The binder covers a largely helical face of the zinc-dependent sulfurtransferase SufU. A helix near the target's N-terminus lines one side, a short helical stretch further along the chain lines the other, and neighboring loops complete a surface of greasy patches and charged side chains.

The target sequence is: MSDLRELYQEVIFDHNRHPRNFGKLINANHHAEGFNPLCGDSLDLYLIIDNDRITDIKFEGQGCAISTASASLMTEVLKGKTLTEAEQLFEGFHQMVTTGQQPSFDIGKLSVLAGVSEFPARVKCASLSWHTLHAALNNSNQPVTTE

The starting design, a 94-residue minibinder, is: RKYKKLSFIGMVIIVMDAIDEDKIKSAEDFVKEIRELLVDAEGVDDDEFYDKLEDAAEDFVDAMKNSEDDKKILKAFKKFTKDMEDYYEDLLNR

The predicted pose of the binder on its target:
Amino acid sequence: MSDLRELYQEVIFDHNRHPRNFGKLINANHHAEGFNPLCGDSLDLYLIIDNDRITDIKFEGQGCAISTASASLMTEVLKGKTLTEAEQLFEGFHQMVTTGQQPSFDIGKLSVLAGVSEFPARVKCASLSWHTLHAALNNSNQPVTTE
Amino acid sequence: RKYKKLSFIGMVIIVMDAIDEDKIKSAEDFVKEIRELLVDAEGVDDDEFYDKLEDAAEDFVDAMKNSEDDKKILKAFKKFTKDMEDYYEDLLNR
């Protein structure tokens, strides 16, 4: 690996072309749909939550490369996390993509998406999965938008 | 000039955002999408810059359309984003 930025590029590429946790989750006890009206991206998010911990998570959708990579990274990072940890990760990710400032704590592979802050119109693409997560945690059946 | 610096990862993001294999038929189409995104985001509207990107994009677009080998596609992606970074730096220095 020649440098860190090439590693980040490889991670983004890989998560778009080979998204992790893609598909339906048959026995999910939390579900939400997300929709970005600006670009038409859509996302279904399925979780199994047990004792305030995300034990399994999957997503489906039709979206741009950034929204797909973001959802893939999100599901990979969230598997096994408590709901409190998930909210902290969302806050850290949101800070990074809206301001360009890294959070004070380690957000793992999510850091590869730091460049999104340079294109504010694309923050919604990267954030769609996270807003859908927040809706799913509240067990909402209504689609969430990035608006 | 008036253009802001873009990080390498920012360039990766804009290139990934421009990727739509169902819509992209040529390097010209692909770079037109990049132009729309960069004009919208930063006001980057320089014909020489986009002409250079078009030439650089031919191998990448070919790899995306015609290869099943992710390593080949990734190699072309890395080459293109490196060229874009170089051309953007030249633009900033004009």

The binder's first helix lies between the target's N-terminal helix and the region around its Phe119. The binder's fourth helix runs along the target from Arg5 to His18, and its second approaches Phe119. All structures and effects described here come from computation, and none was measured in an experiment. Each design mutates the running best, initially the starting design, and is compared with it.

## Design 1: positions 73 and 77

With p.Ile73Val/p.Phe77Leu, the design scores level with the start. Both mutations shrink hydrophobic side chains on the binder's fourth helix. Val73 still meets the target's Phe13 and adds contact with its Arg17, while Leu77 retains the target's Gln9 and Phe13 as partners. Smaller nonpolar residues appear to cover this patch adequately. The start remains the running best.

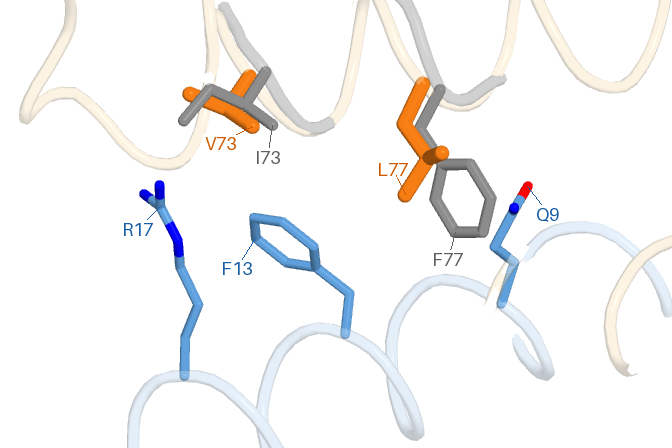
Binder mutations p.Ile73Val/p.Phe77Leu beside the target's Gln9, Phe13 and Arg17, with old side chains in gray, new ones in orange and target residues in blue. The close-ups each come from a single predicted structure, whose polar contacts are dashed; the discussion ignores those that don't recur across predictions.

## Design 2: positions 17 and 77

The pair p.Asp17Ala/p.Phe77Leu is predicted to stabilize the complex. On the binder's first helix, Asp17 gives up a salt bridge with the target's Arg122, and the alanine only grazes the target's Cys64 and Ile66. Leu77 again keeps the partners of the phenylalanine.

Why would losing a salt bridge be acceptable? A charged group must shed water to enter an interface, and this pairing may not repay that cost. Neither mutation is tested alone, so that remains an inference. Both carry forward in the new running best.

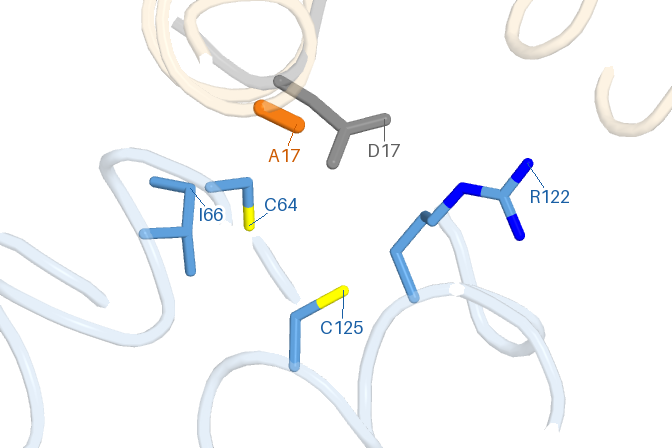
The binder's p.Asp17Ala with the target's Cys64, Ile66, Arg122 and Cys125.

## Design 3: positions 23 and 81

Introducing p.Lys23Tyr/p.Thr81Ile is computed to be unfavorable. Binder position 23, in a loop, has no lasting contact with the target as either residue. On the fourth helix, Thr81 hydrogen bonds to the target's Gln9, whereas isoleucine touches that residue but has no hydroxyl to offer. The missing bond is a plausible cause, though the loop mutation could act indirectly. Neither is kept.

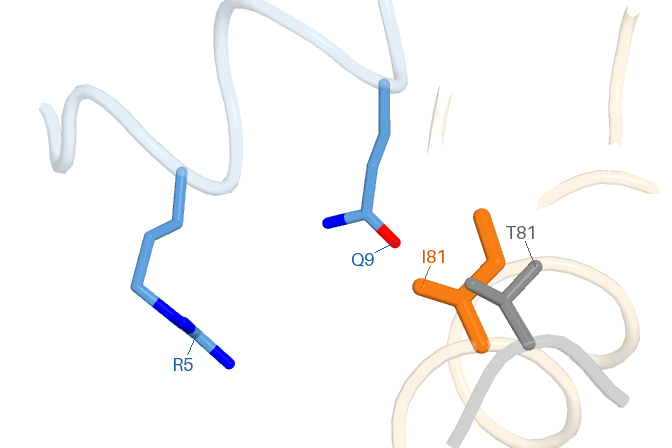
The binder's p.Thr81Ile near the target's Arg5 and Gln9.

## Design 4: positions 6 and 16

The model finds no real difference with p.Leu6Phe/p.Met16Asp. Phe6, in the binder's opening loop, rests against the target's Phe119 as leucine does. Met16, on the first helix, sits among the target's Gln9, Ile12, Phe13 and Ile66. Aspartate loses Phe13 but forms a hydrogen bond to Gln9, which may compensate for putting a charge in greasy surroundings. The running best stays.

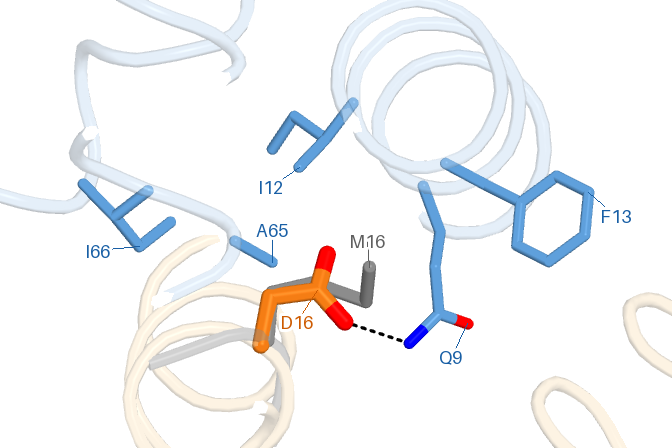
The binder's p.Met16Asp among the target's Gln9, Ile12, Phe13, Ala65 and Ile66.

## Design 5: positions 16 and 19

Combining p.Met16Trp/p.Ile19Val is expected to reduce affinity sharply. Tryptophan keeps the target's Ile12 and Phe13 but trades Gln9 and Ile66 for Asn16 and Ala65. In the following binder loop, Ile19 nestles against the target's Ala65 and shares a backbone hydrogen bond with it. Val19 loses the bond and hardly reaches Ala65.

The binder's Ile13 also parts from the target's Phe119. The bulky ring may be shifting the helix, or the shorter valine may loosen the loop. Both mutations are dropped.

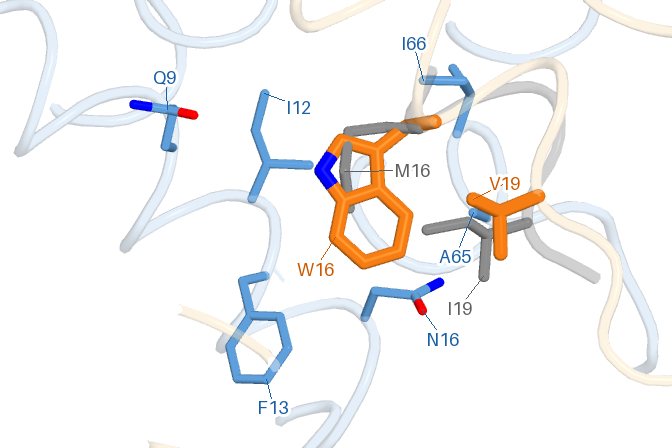
Binder mutations p.Met16Trp/p.Ile19Val with the target's Gln9, Ile12, Phe13, Asn16, Ala65 and Ile66.

## Design 6: positions 19 and 40

For p.Ile19Leu/p.Asp40Glu, predicted affinity is essentially unchanged. The binder's Leu19 preserves both the side-chain contact and the backbone bond with the target's Ala65. On the second helix, the longer Glu40 settles against the target's Ala121 and forms a salt bridge with its Arg122. That added pairing brings no net gain, perhaps because water competes for it, and the running best stands.

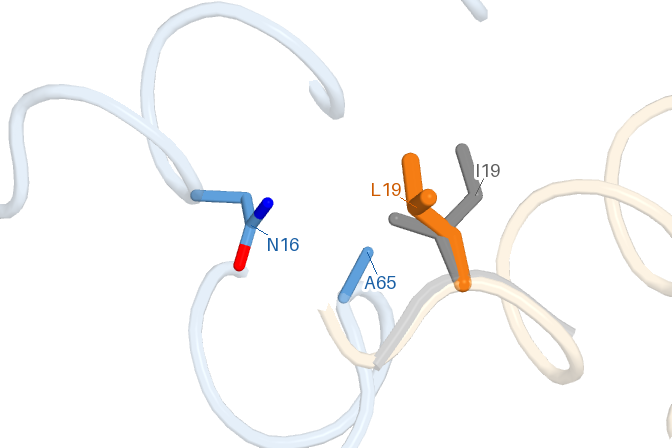
The binder's p.Ile19Leu beside the target's Asn16 and Ala65.

## Design 7: positions 15 and 41

The design carrying p.Val15Met/p.Ala41Leu scores below the running best. Position 15 on the binder's first helix only brushes the target's Gln9, before and after. Position 41 on the second helix touches the target's Phe119 as either alanine or leucine. Neither larger residue finds a new partner, while the binder's Phe8 and Val12 lose the target's Leu4 and Arg5, respectively. Crowding is one possible reading, and the pair is discarded.

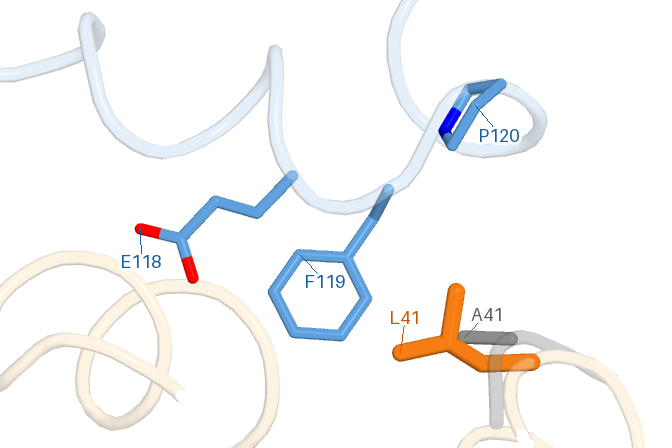
The binder's p.Ala41Leu next to the target's Glu118, Phe119 and Pro120.

## Design 8: positions 9 and 21

Next comes p.Ile9Leu/p.Glu21Pro, which is computed to be neutral. On the binder's first helix, Leu9 holds on to the target's Tyr8 but lets go of Gly115. In the loop, proline removes Glu21's salt bridge with the target's Arg17 and merely skims its Gly63. That bridge looks dispensable, unless the rigidity of proline offsets its loss. Nothing carries forward.

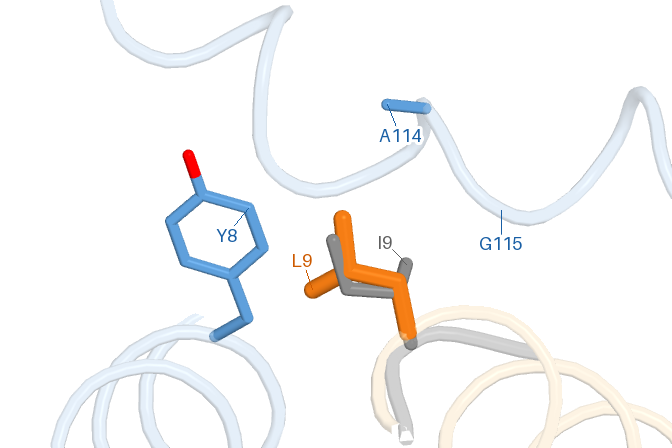
The binder's p.Ile9Leu with the target's Tyr8, Ala114 and Gly115.

## Design 9: positions 6 and 77

With p.Leu6Phe/p.Leu77Ile, the binder is about as likely to bind as before, by the model. Its Phe6 again meets the target's Phe119 with no evident advantage. Ile77, branched closer to the backbone than leucine, loses the target's Phe13 and keeps only a faint touch on Gln9. Close contact from position 77 thus seems optional, and the running best is retained.

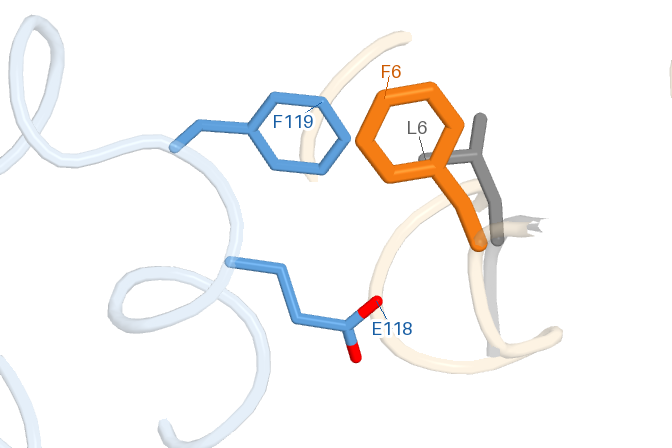
The binder's p.Leu6Phe beside the target's Glu118 and Phe119.

## Design 10: positions 8 and 78

The mutations p.Phe8Tyr/p.Lys78Arg leave the predicted stability of the complex about where it was. At binder position 8, on the first helix, tyrosine keeps the target's Arg5 but loses Leu4. On the fourth helix, Arg78 preserves lysine's salt bridge with the target's Glu10 and adds a hydrogen bond to the backbone of Glu6. Either positive residue appears to suit this acidic patch. Neither mutation is adopted.

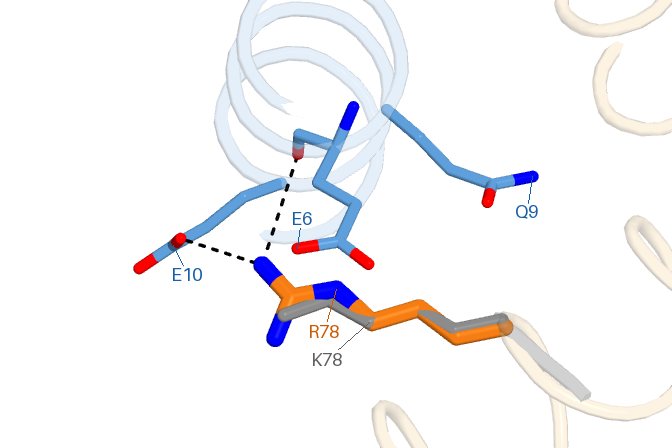
The binder's p.Lys78Arg facing the target's Glu6, Gln9 and Glu10.

## Design 11: positions 40 and 85

After p.Asp40Ala/p.Glu85Arg, the design scores on a par with the running best. The binder's Ala40 gives up a marginal contact with the target's Ala121. Reversing the charge at position 85, on the fourth helix, removes a salt bridge with the target's Arg5. Meanwhile, the binder's Lys82 pairs with the target's Glu6, so these charges may simply be exchanging partners. The running best is unchanged.

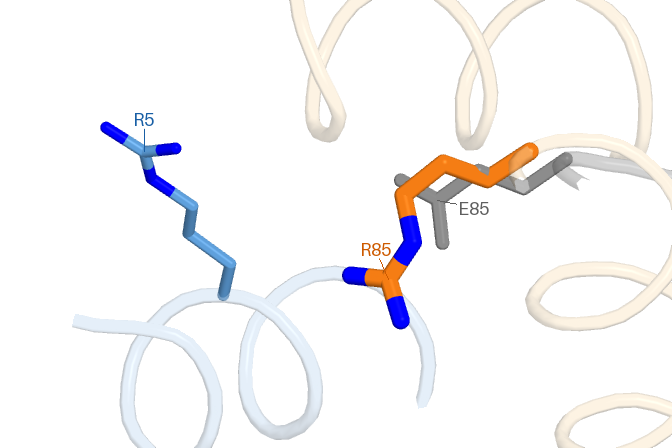
The binder's p.Glu85Arg near the target's Arg5.

## Design 12: positions 7 and 9

Making p.Ser7Lys/p.Ile9Gln is expected to enhance affinity. Ser7, in the binder's opening loop, hydrogen bonds to the target's Glu118. Lysine lies against that glutamate instead, bringing an opposite charge nearby without a salt bridge. The binder's new Gln9 keeps the target's Tyr8 and exchanges Gly115 for Ala114.

Around them, the backbone of the binder's Gly10 gains a hydrogen bond to the target's Glu118, and the binder's Phe8 and Val12 both reach the target's Tyr8. The first helix seems to seat more snugly, though the credit cannot be divided. This becomes the running best, with both mutations.

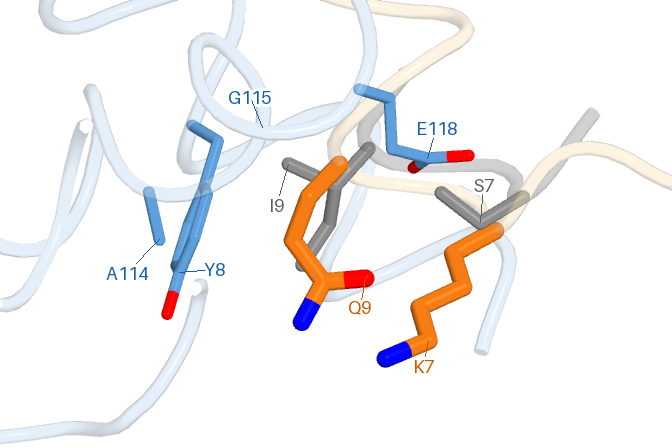
Binder mutations p.Ser7Lys/p.Ile9Gln with the target's Tyr8, Ala114, Gly115 and Glu118.

## Design 13: positions 19 and 77

The combination p.Ile19Phe/p.Leu77Gln is predicted to destabilize the complex. The binder's Phe19 contacts the target's Phe13 and abandons Ala65, backbone hydrogen bond included. Gln77 makes only glancing contact with the target's Gln9 and Phe13, where leucine sits against Gln9. The lost loop bond echoes design 5, but a polar residue at 77 may also contribute. Both are left behind.

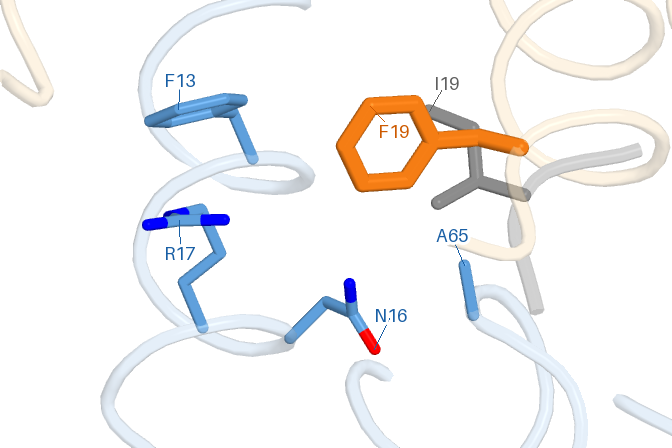
The binder's p.Ile19Phe among the target's Phe13, Asn16, Arg17 and Ala65.

## Design 14: positions 18 and 81

With p.Ala18Phe/p.Thr81Val, the design is far less likely to bind, by the model. Ala18, on the binder's first helix, has no regular target partner, and phenylalanine scarcely reaches the target's Arg122. Valine matches threonine's shape but lacks its hydroxyl, and it loses the hydrogen bond to the target's Gln9 along with the contact with Arg5.

The bond from the binder's Gly10 to the target's Glu118 disappears too, suggesting a wider shift that the added ring could cause. Neither mutation is kept.

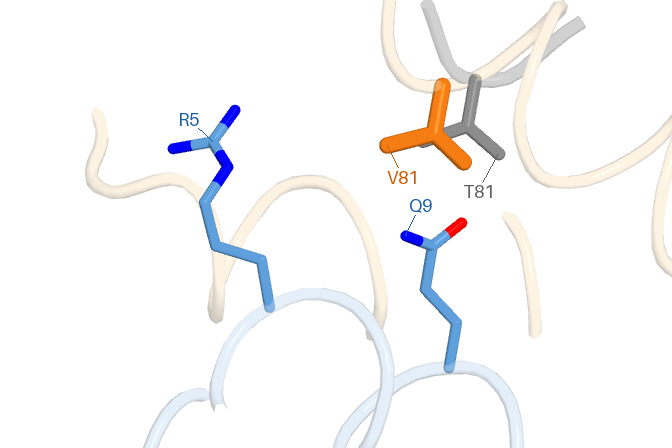
The binder's p.Thr81Val beside the target's Arg5 and Gln9.

## Design 15: positions 8 and 77

The pair p.Phe8Glu/p.Leu77Gln scores below the running best. The binder's Phe8 spans the target's Leu4, Arg5 and Tyr8, whereas glutamate retains just Arg5 and hydrogen bonds to Ser2. Gln77 again has little hold on the target's Gln9 and Phe13. Lost nonpolar contact at position 8 could explain the result, but Gln77 is shared with design 13 and is equally suspect. The pair is set aside.

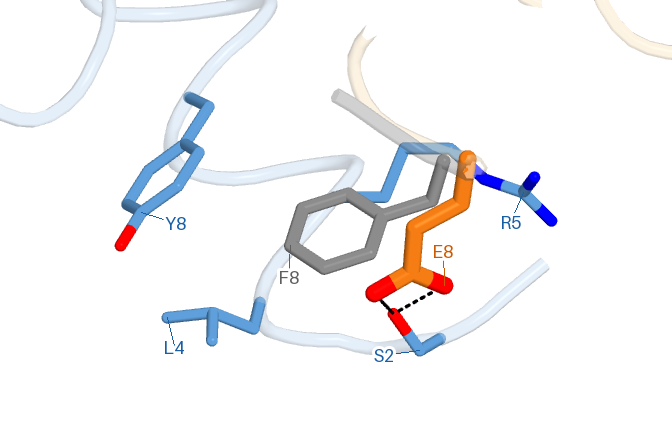
The binder's p.Phe8Glu with the target's Ser2, Leu4, Arg5 and Tyr8.

## What the predictions favor

The best design overall is design 12, which carries p.Ser7Lys/p.Ile9Gln/p.Asp17Ala/p.Phe77Leu. It scores above the start, and its interface is predicted with confidence.

Its sequence is: RKYKKLKFQGMVIIVMAAIDEDKIKSAEDFVKEIRELLVDAEGVDDDEFYDKLEDAAEDFVDAMKNSEDDKKILKALKKFTKDMEDYYEDLLNR

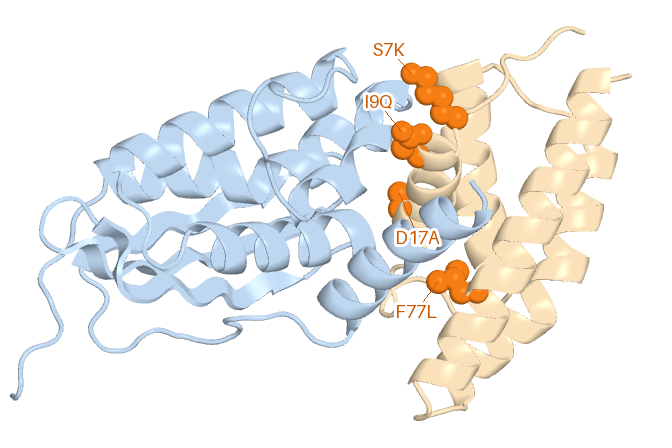
The final complex, with the target in pale blue, the binder in pale orange and side chains that differ from the start as orange spheres.

The modelled interface rests on nonpolar contact. Binder positions 6, 13, 14 and 41 surround the target's Phe119, positions 16, 73 and 74 cover its Phe13, and positions 8 and 12 meet its Tyr8. The predictions favor an aromatic residue at binder position 8 and a hydrophobic one at 77, with lysine at 7 and glutamine at 9 as a pair, and alanine at 17 alongside leucine at 77.

Hydrogen bonds worth preserving run from the binder's Thr81 to the target's Gln9, from the backbone of binder residue 19, as isoleucine or leucine, to the target's Ala65, and from the binder's Gly10 to the target's Glu118. Lysine or arginine at binder position 78 complements the target's Glu10, while salt bridges from positions 21, 40 and 85 appear optional.

The predictions argue against extra bulk at binder positions 15, 16, 18 and 41, valine or phenylalanine at 19, glutamate at 8, glutamine at 77 and losing the hydroxyl at 81. Each of these comes with a second mutation, so the warnings are tentative. Overall, the model favors side chains that fit this surface closely and leave its hydrogen bonds intact.